SsrA-binding protein, or SmpB, partners with tmRNA to rescue stalled bacterial ribosomes. The site in question is a patch of its strands and neighboring loops, where nonpolar side chains sit among charged ones.

The target sequence: MSKKNKVQQKQSGTVVNNRRARRNYEVLDSVEAGLVLTGTEIKAIREGRVNLSDAYGKPEGGELWLMNMHIAQYSAGSSNNHEPTRPRKLLLHKDEIIRLSRQVSERGLTLVPMRLYIRRHRAKVELAVARGRKLYDKRRAMIDREREREALQAVRR

The starting design, a 69-residue minibinder: GYLKKYEKLFEKYGASMDSVLKEALAKAEKTGKKDDWNDFDNHVEMIMEYRIRNKKKFKEFMKEFRKIR

Computed backbone of the complex, before any changes:
Amino acid sequence: MSKKNKVQQKQSGTVVNNRRARRNYEVLDSVEAGLVLTGTEIKAIREGRVNLSDAYGKPEGGELWLMNMHIAQYSAGSSNNHEPTRPRKLLLHKDEIIRLSRQVSERGLTLVPMRLYIRRHRAKVELAVARGRKLYDKRRAMIDREREREALQAVRR
Amino acid sequence: GYLKKYEKLFEKYGASMDSVLKEALAKAEKTGKKDDWNDFDNHVEMIMEYRIRNKKKFKEFMKEFRKIR
Repeated sequence: MSKKNKVQQKQSGTVVNNRRARRNYEVLDSVEAGLVLTGTEIKAIREGRVNLSDAYGKPEGGELWLMNMHIAQYSAGSSNNHEPTRPRKLLLHKDEIIRLSRQVSERGLTLVPMRLYIRRHRAKVELAVARGRKLYDKRRAMIDREREREALQAVRR
Repeated sequence: GYLKKYEKLFEKYGASMDSVLKEALAKAEKTGKKDDWNDFDNHVEMIMEYRIRNKKKFKEFMKEFRKIR
């Protein structure tokens, strides 16, 4: 025993952030949605084998679907494995579905998953109503200015 | 199959089985595997919790759902 690493936790508070979305989109509103996943998908996400970078919400048939989320096949899940980029149903109350669908169709906004997290074997996403940032270069310039400011602060001797 | 039994239960609560639930059920019946039945059960619970806003009715639905199989 002695130096047991108490991974109490595998905690399962698995969280996956969509870093590309945070760079590329201005978030106007957000809502928490459930996400319908199979057991092999949840296991793969807990191993970090998920990519949200190209994912988006699509209204269709009175529901919302999360498209282009990639979940790699789980290595121990032989014949019961999943298709990596299958559309996945988002769970929201009906009035939320109607409101978000209208924002997509009438205002040209995009539904983007900002985070995915798993608690007690249930997957949830923070689904954002977002607009593409017009000038990617402004964001880069802000980052460059921040780095220059940090470098100046570090030079004191 | 169980499809007609589940459809009847869903209709009792003002709902219908969508394609996600029908596909999960079909897979569980085809394979017979415990993991596939667990996926179906979990999908039903997740979906119906959002569809049945009244928590008491949702618990009643789940009690009846569990009795079918």

All structures here are computer models, and every effect on binding is predicted from them rather than measured.

The binder lays its third helix across the target's Val36, Thr38 and Leu91, with charged side chains reaching toward Arg122 and Glu63. Its second helix and the preceding loop meet the target's Trp65 and Lys89. Each design below edits the best design so far, and its edits are kept only if it comes out ahead. Edited positions always belong to the binder.

The p.Glu45Asp variant is predicted to bind the target better than the starting design. Either acid, on the third helix, forms a salt bridge with the target's Arg122, while the binder's Met46 loses its contact with the target's Leu91. The contacts don't explain the gain, but Asp45 is carried forward.

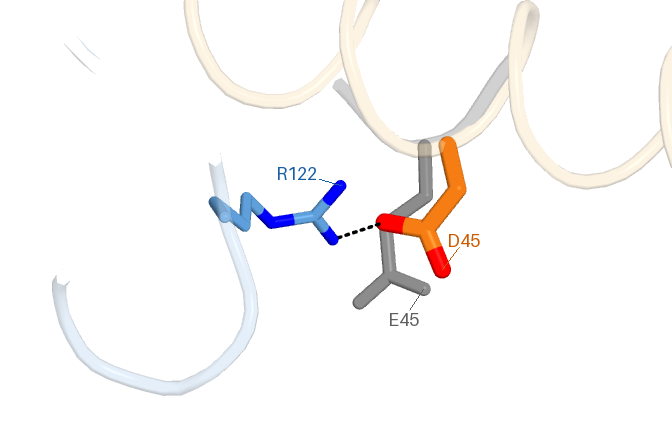
The p.Glu45Asp edit beside the target's Arg122, with the old side chain gray, the new one orange and target residues blue. Each close-up shows one of several predicted models, with close polar atoms joined by dashes; some don't hold up in repeat predictions, and the text doesn't count them.

Relative to the best design so far, p.Lys33Gln/p.Asp35Glu/p.Asp39Gln weakens the predicted association. Loop residue 33 loses its hydrogen bond to the target's Ser79, and residue 35 stops grazing Asn80. On the third helix, Gln39 still rests against the target's Thr38 but lacks aspartate's hydrogen bond to the Gly39 backbone. Either lost bond could contribute.

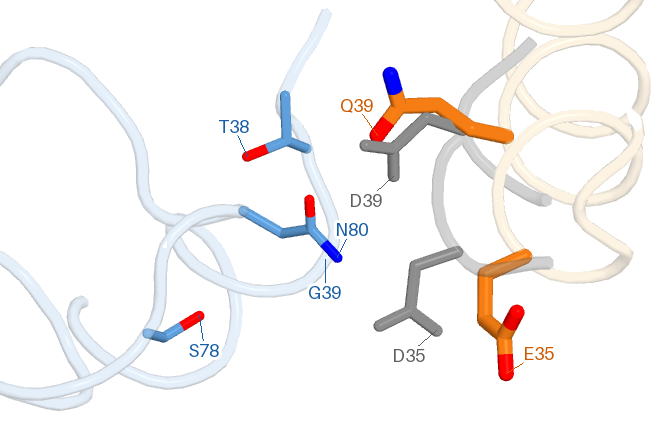
The p.Asp39Gln and p.Asp35Glu edits near the target's Thr38, Gly39, Ser78 and Asn80.

With p.Asp18Asn in place, the binder is expected to bind far worse, and no reliable bound arrangement emerges. Asp18, in a loop, forms a salt bridge with the target's Lys89. Asparagine is nearly the same shape but neutral, so the charge is probably what counts.

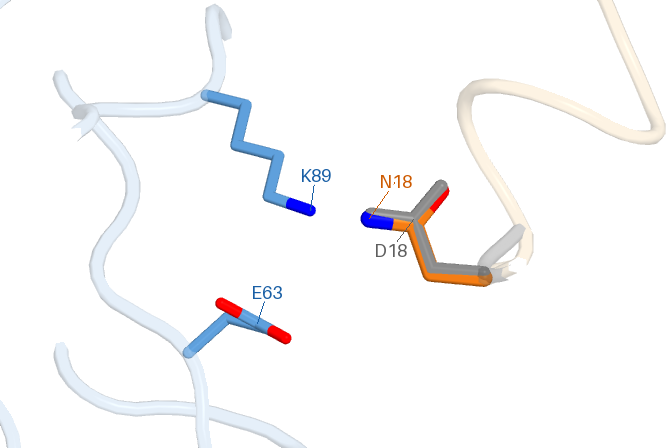
The p.Asp18Asn variant laid onto the earlier design's pose, near the target's Glu63 and Lys89.

The p.Tyr2Lys/p.Asp45Glu/p.Ile47Tyr variant is predicted to be less able to bind. Position 2 has no lasting target contact, and 45 keeps its salt bridge. Ile47, on the third helix, lies against the target's Val36 and Leu91, whereas tyrosine reaches only Leu91. The binder's Val20 also leaves the target's Trp65 and Lys89, so perhaps the bulky ring props the surfaces apart.

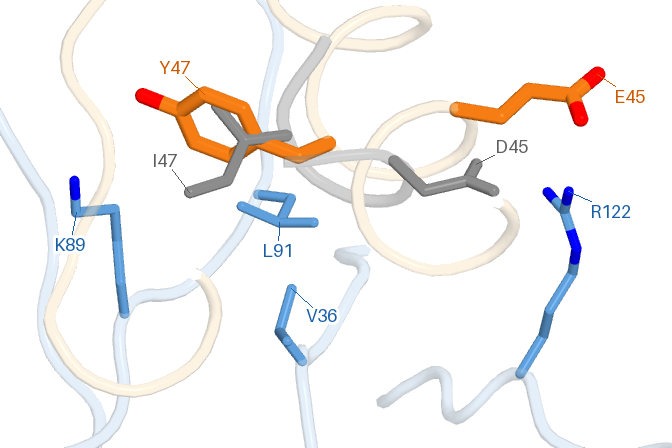
The p.Ile47Tyr and p.Asp45Glu edits with the target's Val36, Lys89, Leu91 and Arg122.

Against the best design so far, p.Asp39Val sharply weakens the modelled association, leaving the binder's placement uncertain. Valine cannot accept a hydrogen bond from the backbone of the target's Gly39. Glutamine also failed to make that bond, which suggests the spot suits aspartate's short, charged side chain.

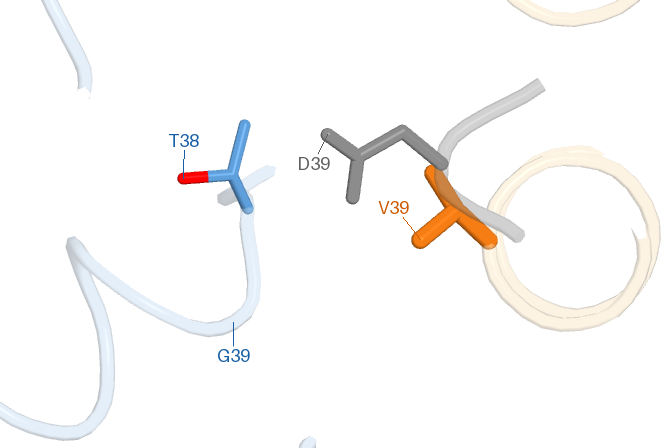
The p.Asp39Val edit beside the target's Thr38 and Gly39.

With p.Tyr50Ser/p.Arg51Glu, predicted binding is far worse and the complex cannot be modelled with confidence. Both positions are on the third helix. Tyr50 covers the target's Leu91 and Leu92 and hydrogen-bonds to Lys124, a reach serine cannot match. Arg51 pairs with the target's Glu63, though it also sits near the like-charged Lys89. This design cannot separate the two edits.

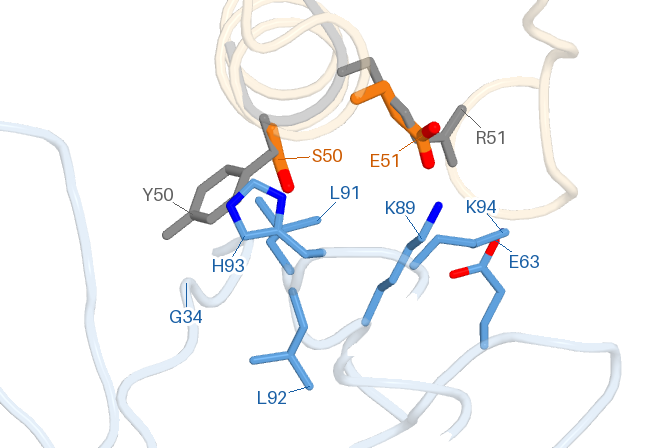
The p.Tyr50Ser and p.Arg51Glu edits near the target's Glu63, Lys89, Leu91 and Leu92.

The p.Val20Tyr/p.Asp45Glu variant is expected to bind much less well, with no dependable docking. Val20, on the second helix, nestles against the target's Trp65 and Lys89, where tyrosine may be too large. Glu45 is the less likely cause, since the starting design docks with it.

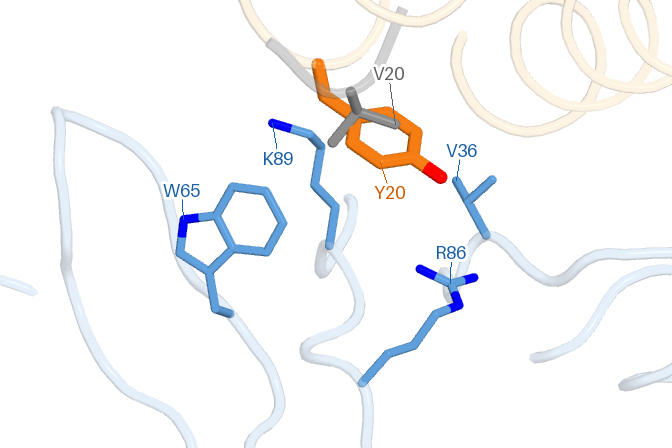
The p.Val20Tyr edit among the target's Val36, Trp65, Arg86 and Lys89.

Compared with the best design so far, p.Asp35Glu/p.Tyr50Trp greatly weakens the predicted association, and the binder finds no clear resting place. Asp35 only brushes the target's Asn80, and an earlier design still docked with Glu35. Suspicion falls on tryptophan, which is broader than tyrosine and lacks its hydroxyl for the target's Lys124.

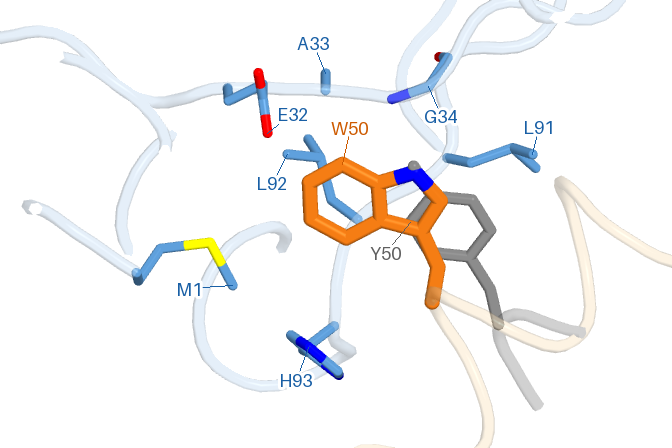
The p.Tyr50Trp edit near the target's Gly34, Leu91, Leu92 and His93.

With p.Val20Met, the binder is predicted to bind far worse, again without a trustworthy placement. Methionine is nonpolar like valine, but longer and more flexible. Taken with the tyrosine result, this suggests that the space by the target's Trp65 and Lys89 calls for something compact.

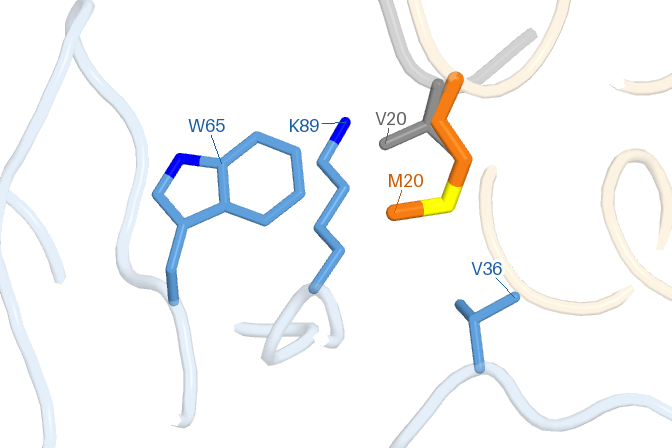
The p.Val20Met edit with the target's Val36, Trp65 and Lys89.

The p.His43Met/p.Asp45Glu/p.Ile47Ala variant is expected to be a weaker binder. On the third helix, Met43 preserves histidine's contacts with the target's Val36 and Thr38, and Glu45 still pairs with Arg122. Ala47, however, scarcely reaches the target's Val36 and Leu91, and the binder's Tyr50 loses its hydrogen bond. Thinner packing at 47 is a plausible cause.

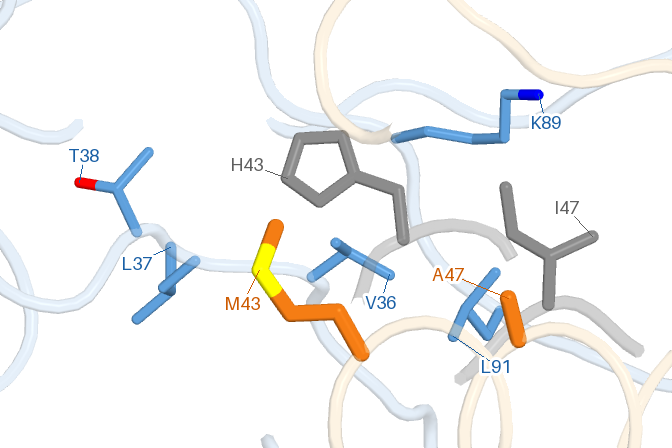
The p.His43Met and p.Ile47Ala edits over the target's Val36, Thr38 and Leu91.

Relative to the best design so far, p.Lys27Thr severely weakens the computed association and yields no convincing complex. Lys27, on the second helix, only skims the target's Asn80, which hardly explains so large an effect. Threonine is a poorer helix former, so the cause might lie within the binder.

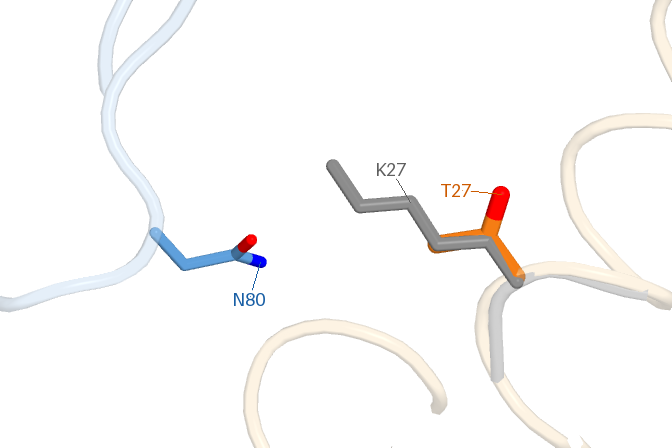
The p.Lys27Thr variant laid onto the earlier design's pose, beside the target's Asn80.

With p.Ala15His/p.Asn54Asp in place, the binder is predicted to bind better. Neither loop position holds a contact with the target before or after, so the interface offers no direct explanation. Both edits join the best design so far.

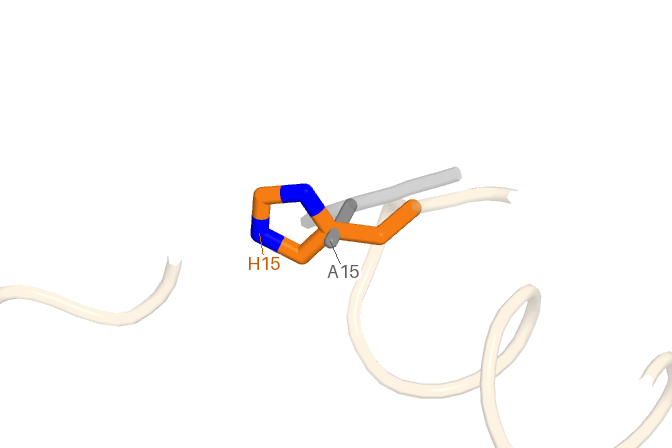
The p.Ala15His edit, with no target residue close enough to be drawn.

The p.Lys33Asp/p.Asp41Glu/p.Met46Ile/p.Arg53Tyr variant is expected to be far less able to bind. Asp33 loses lysine's hydrogen bond to the target's Ser79, and position 41 stays off the interface. On the third helix, Ile46 trades the target's Val36 for Leu91 while keeping Arg122. Loop residue 53 still leans on the target's His93 but loses its positive charge. No single cause stands out.

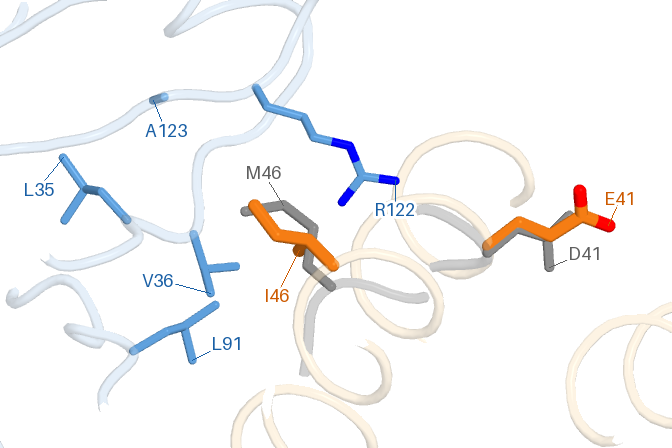
The p.Met46Ile and p.Asp41Glu edits near the target's Val36, Leu91 and Arg122.

Against the best design so far, p.Val20Arg/p.Lys33Glu/p.Asp36Asn greatly weakens the predicted association, with no credible docking. Arginine puts a long, positive side chain beside the target's positive Lys89. The other edits alter hydrogen-bond partners of the target's Ser79 and Asn80, so the loss could have several sources.

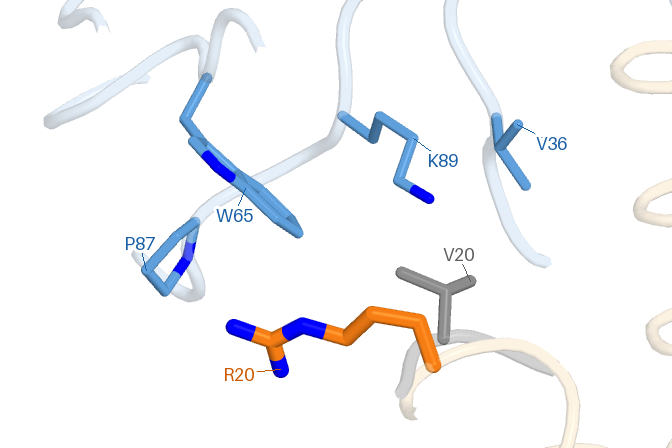
The p.Val20Arg edit among the target's Val36, Trp65, Pro87 and Lys89.

With p.Lys33Ile/p.Ile47Val, modelled binding is far worse. Ile33 cannot hydrogen-bond to the target's Ser79, and the shorter Val47 keeps Leu91 but misses Val36. The binder's Arg51 also parts from the target's Glu63. Every replacement for Ile47 has thinned the contact with Val36, though always alongside other edits.

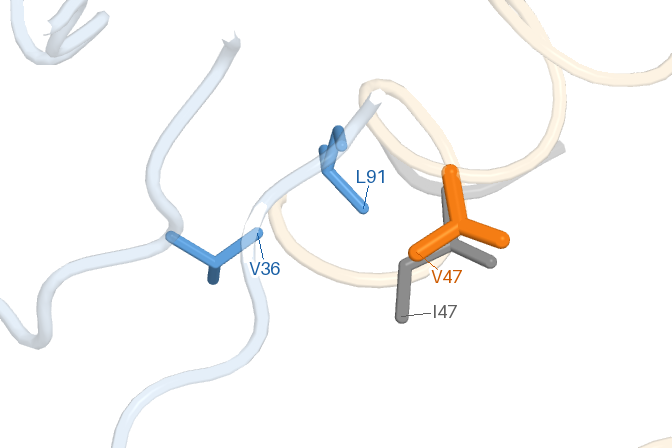
The p.Ile47Val edit beside the target's Val36 and Leu91.

The p.Asp36Asn variant is predicted to bind much more weakly, and its placement is unresolved. Asp36, on the third helix, hydrogen-bonds to the target's Asn80, and a neutral amide may be a poorer partner. This edit could by itself account for the earlier loss with Arg20 and Glu33.

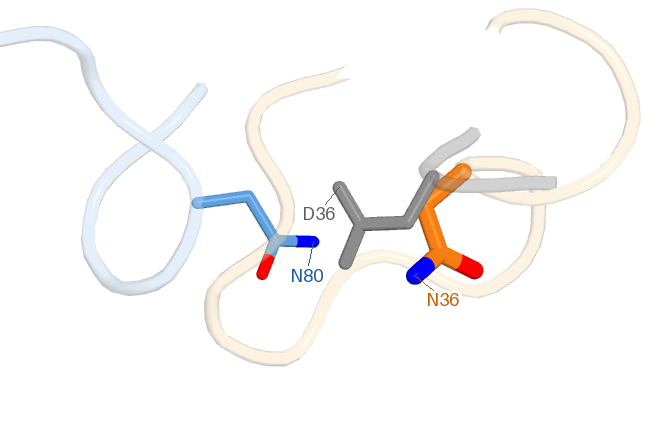
The p.Asp36Asn variant laid onto the earlier design's pose, beside the target's Asn80.

Relative to the best design so far, p.Glu11Lys/p.His43Phe/p.Asp45Glu/p.Phe58His strengthens the predicted association. Positions 11 and 58, on the first and fourth helices, make no lasting target contact. Phe43 keeps the target's Val36 and Thr38 and adds Leu37. That broader nonpolar cover may offset Glu45 now merely grazing the target's Arg122 and the binder's Lys33 losing its hydrogen bond. All four edits are kept.

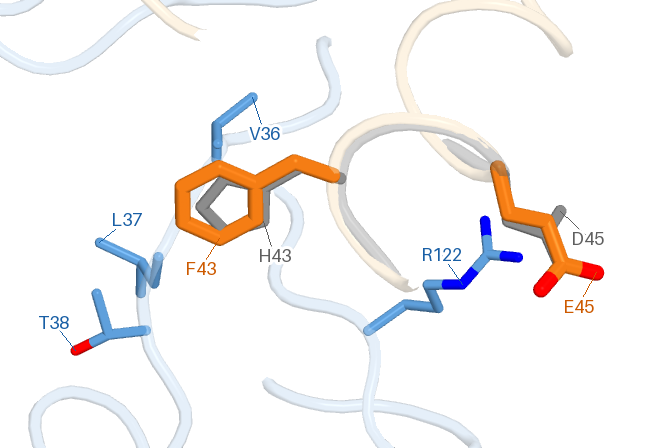
The p.His43Phe and p.Asp45Glu edits with the target's Val36, Leu37, Thr38 and Arg122.

With p.Lys33Glu/p.Met46Phe/p.Arg51Glu in place, the binder is expected to bind better. Where Met46 touched only the target's Arg122, phenylalanine also spreads over Gly34 and Leu91, and a glycine leaves room for a flat ring. Glu33 just brushes the target's Ser79. Glu51 gives up the salt bridge to the target's Glu63 but removes a positive charge near Lys89, and the binder's Tyr50 loses its bond to Lys124.

The added packing is the likeliest benefit, and all three edits are carried forward. Since Glu51 is tolerated here, Ser50 looks the more probable cause of that earlier pair's loss.

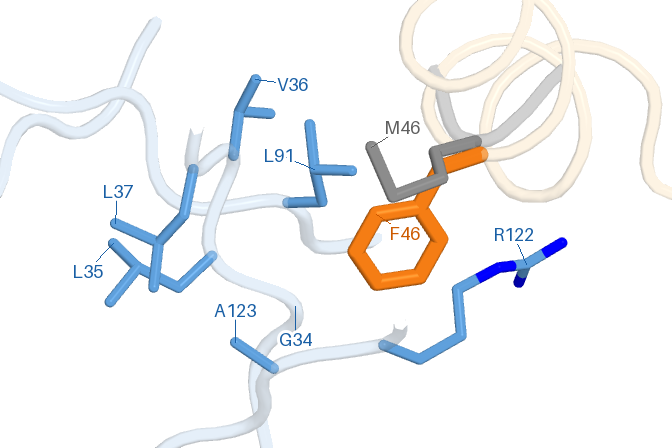
The p.Met46Phe edit among the target's Gly34, Val36, Leu91 and Arg122.

The p.Phe43Met variant is predicted to bind about as well as the best design so far. Methionine keeps the target's Val36 and Thr38 but drops Leu37, suggesting that this extra contact is dispensable here. Phe43 stays.

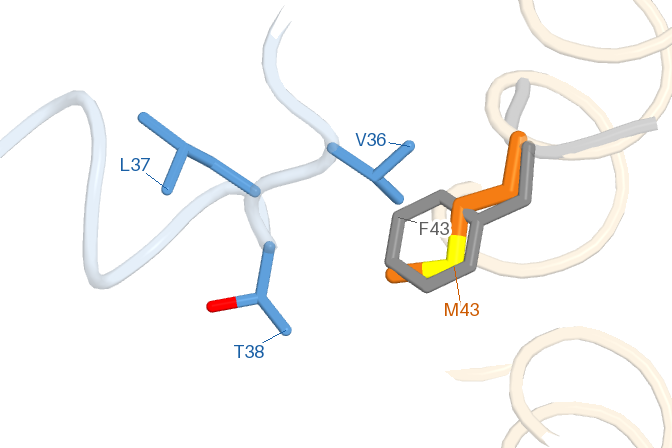
The p.Phe43Met edit beside the target's Val36, Leu37 and Thr38.

The best design overall carries p.Glu11Lys/p.Ala15His/p.Lys33Glu/p.His43Phe/p.Met46Phe/p.Arg51Glu/p.Asn54Asp/p.Phe58His, with position 45 back at glutamate. It is predicted to bind far better than the start, through a confidently modelled interface.

Its sequence: GYLKKYEKLFKKYGHSMDSVLKEALAKAEKTGEKDDWNDFDNFVEFIMEYEIRDKKKHKEFMKEFRKIR

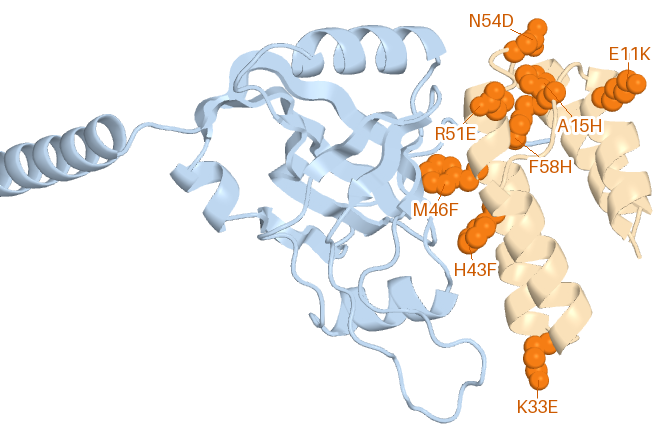
The final complex, with the target pale blue, the binder pale orange and side chains that differ from the start as orange spheres.

The predictions favor a binder that covers the target's Gly34, Val36, Leu91 and Leu92 with well-fitted, largely nonpolar side chains: phenylalanine or methionine at 43, phenylalanine at 46, isoleucine at 47 and tyrosine at 50. Most of that evidence comes from combined edits. Against the target's Trp65 and Lys89, they favor a compact valine at 20.

Around this core, they favor binder aspartates at 18 for the target's Lys89, at 36 for Asn80 and at 39 for the Gly39 backbone. The best design also pairs its Glu49 with the target's Arg122 and its Arg53 with Asp95, while the salt bridges from binder positions 45 and 51 appear expendable. The predictions argue against neutralizing those three aspartates, enlarging Val20, resizing Ile47 or Tyr50, and putting threonine at 27.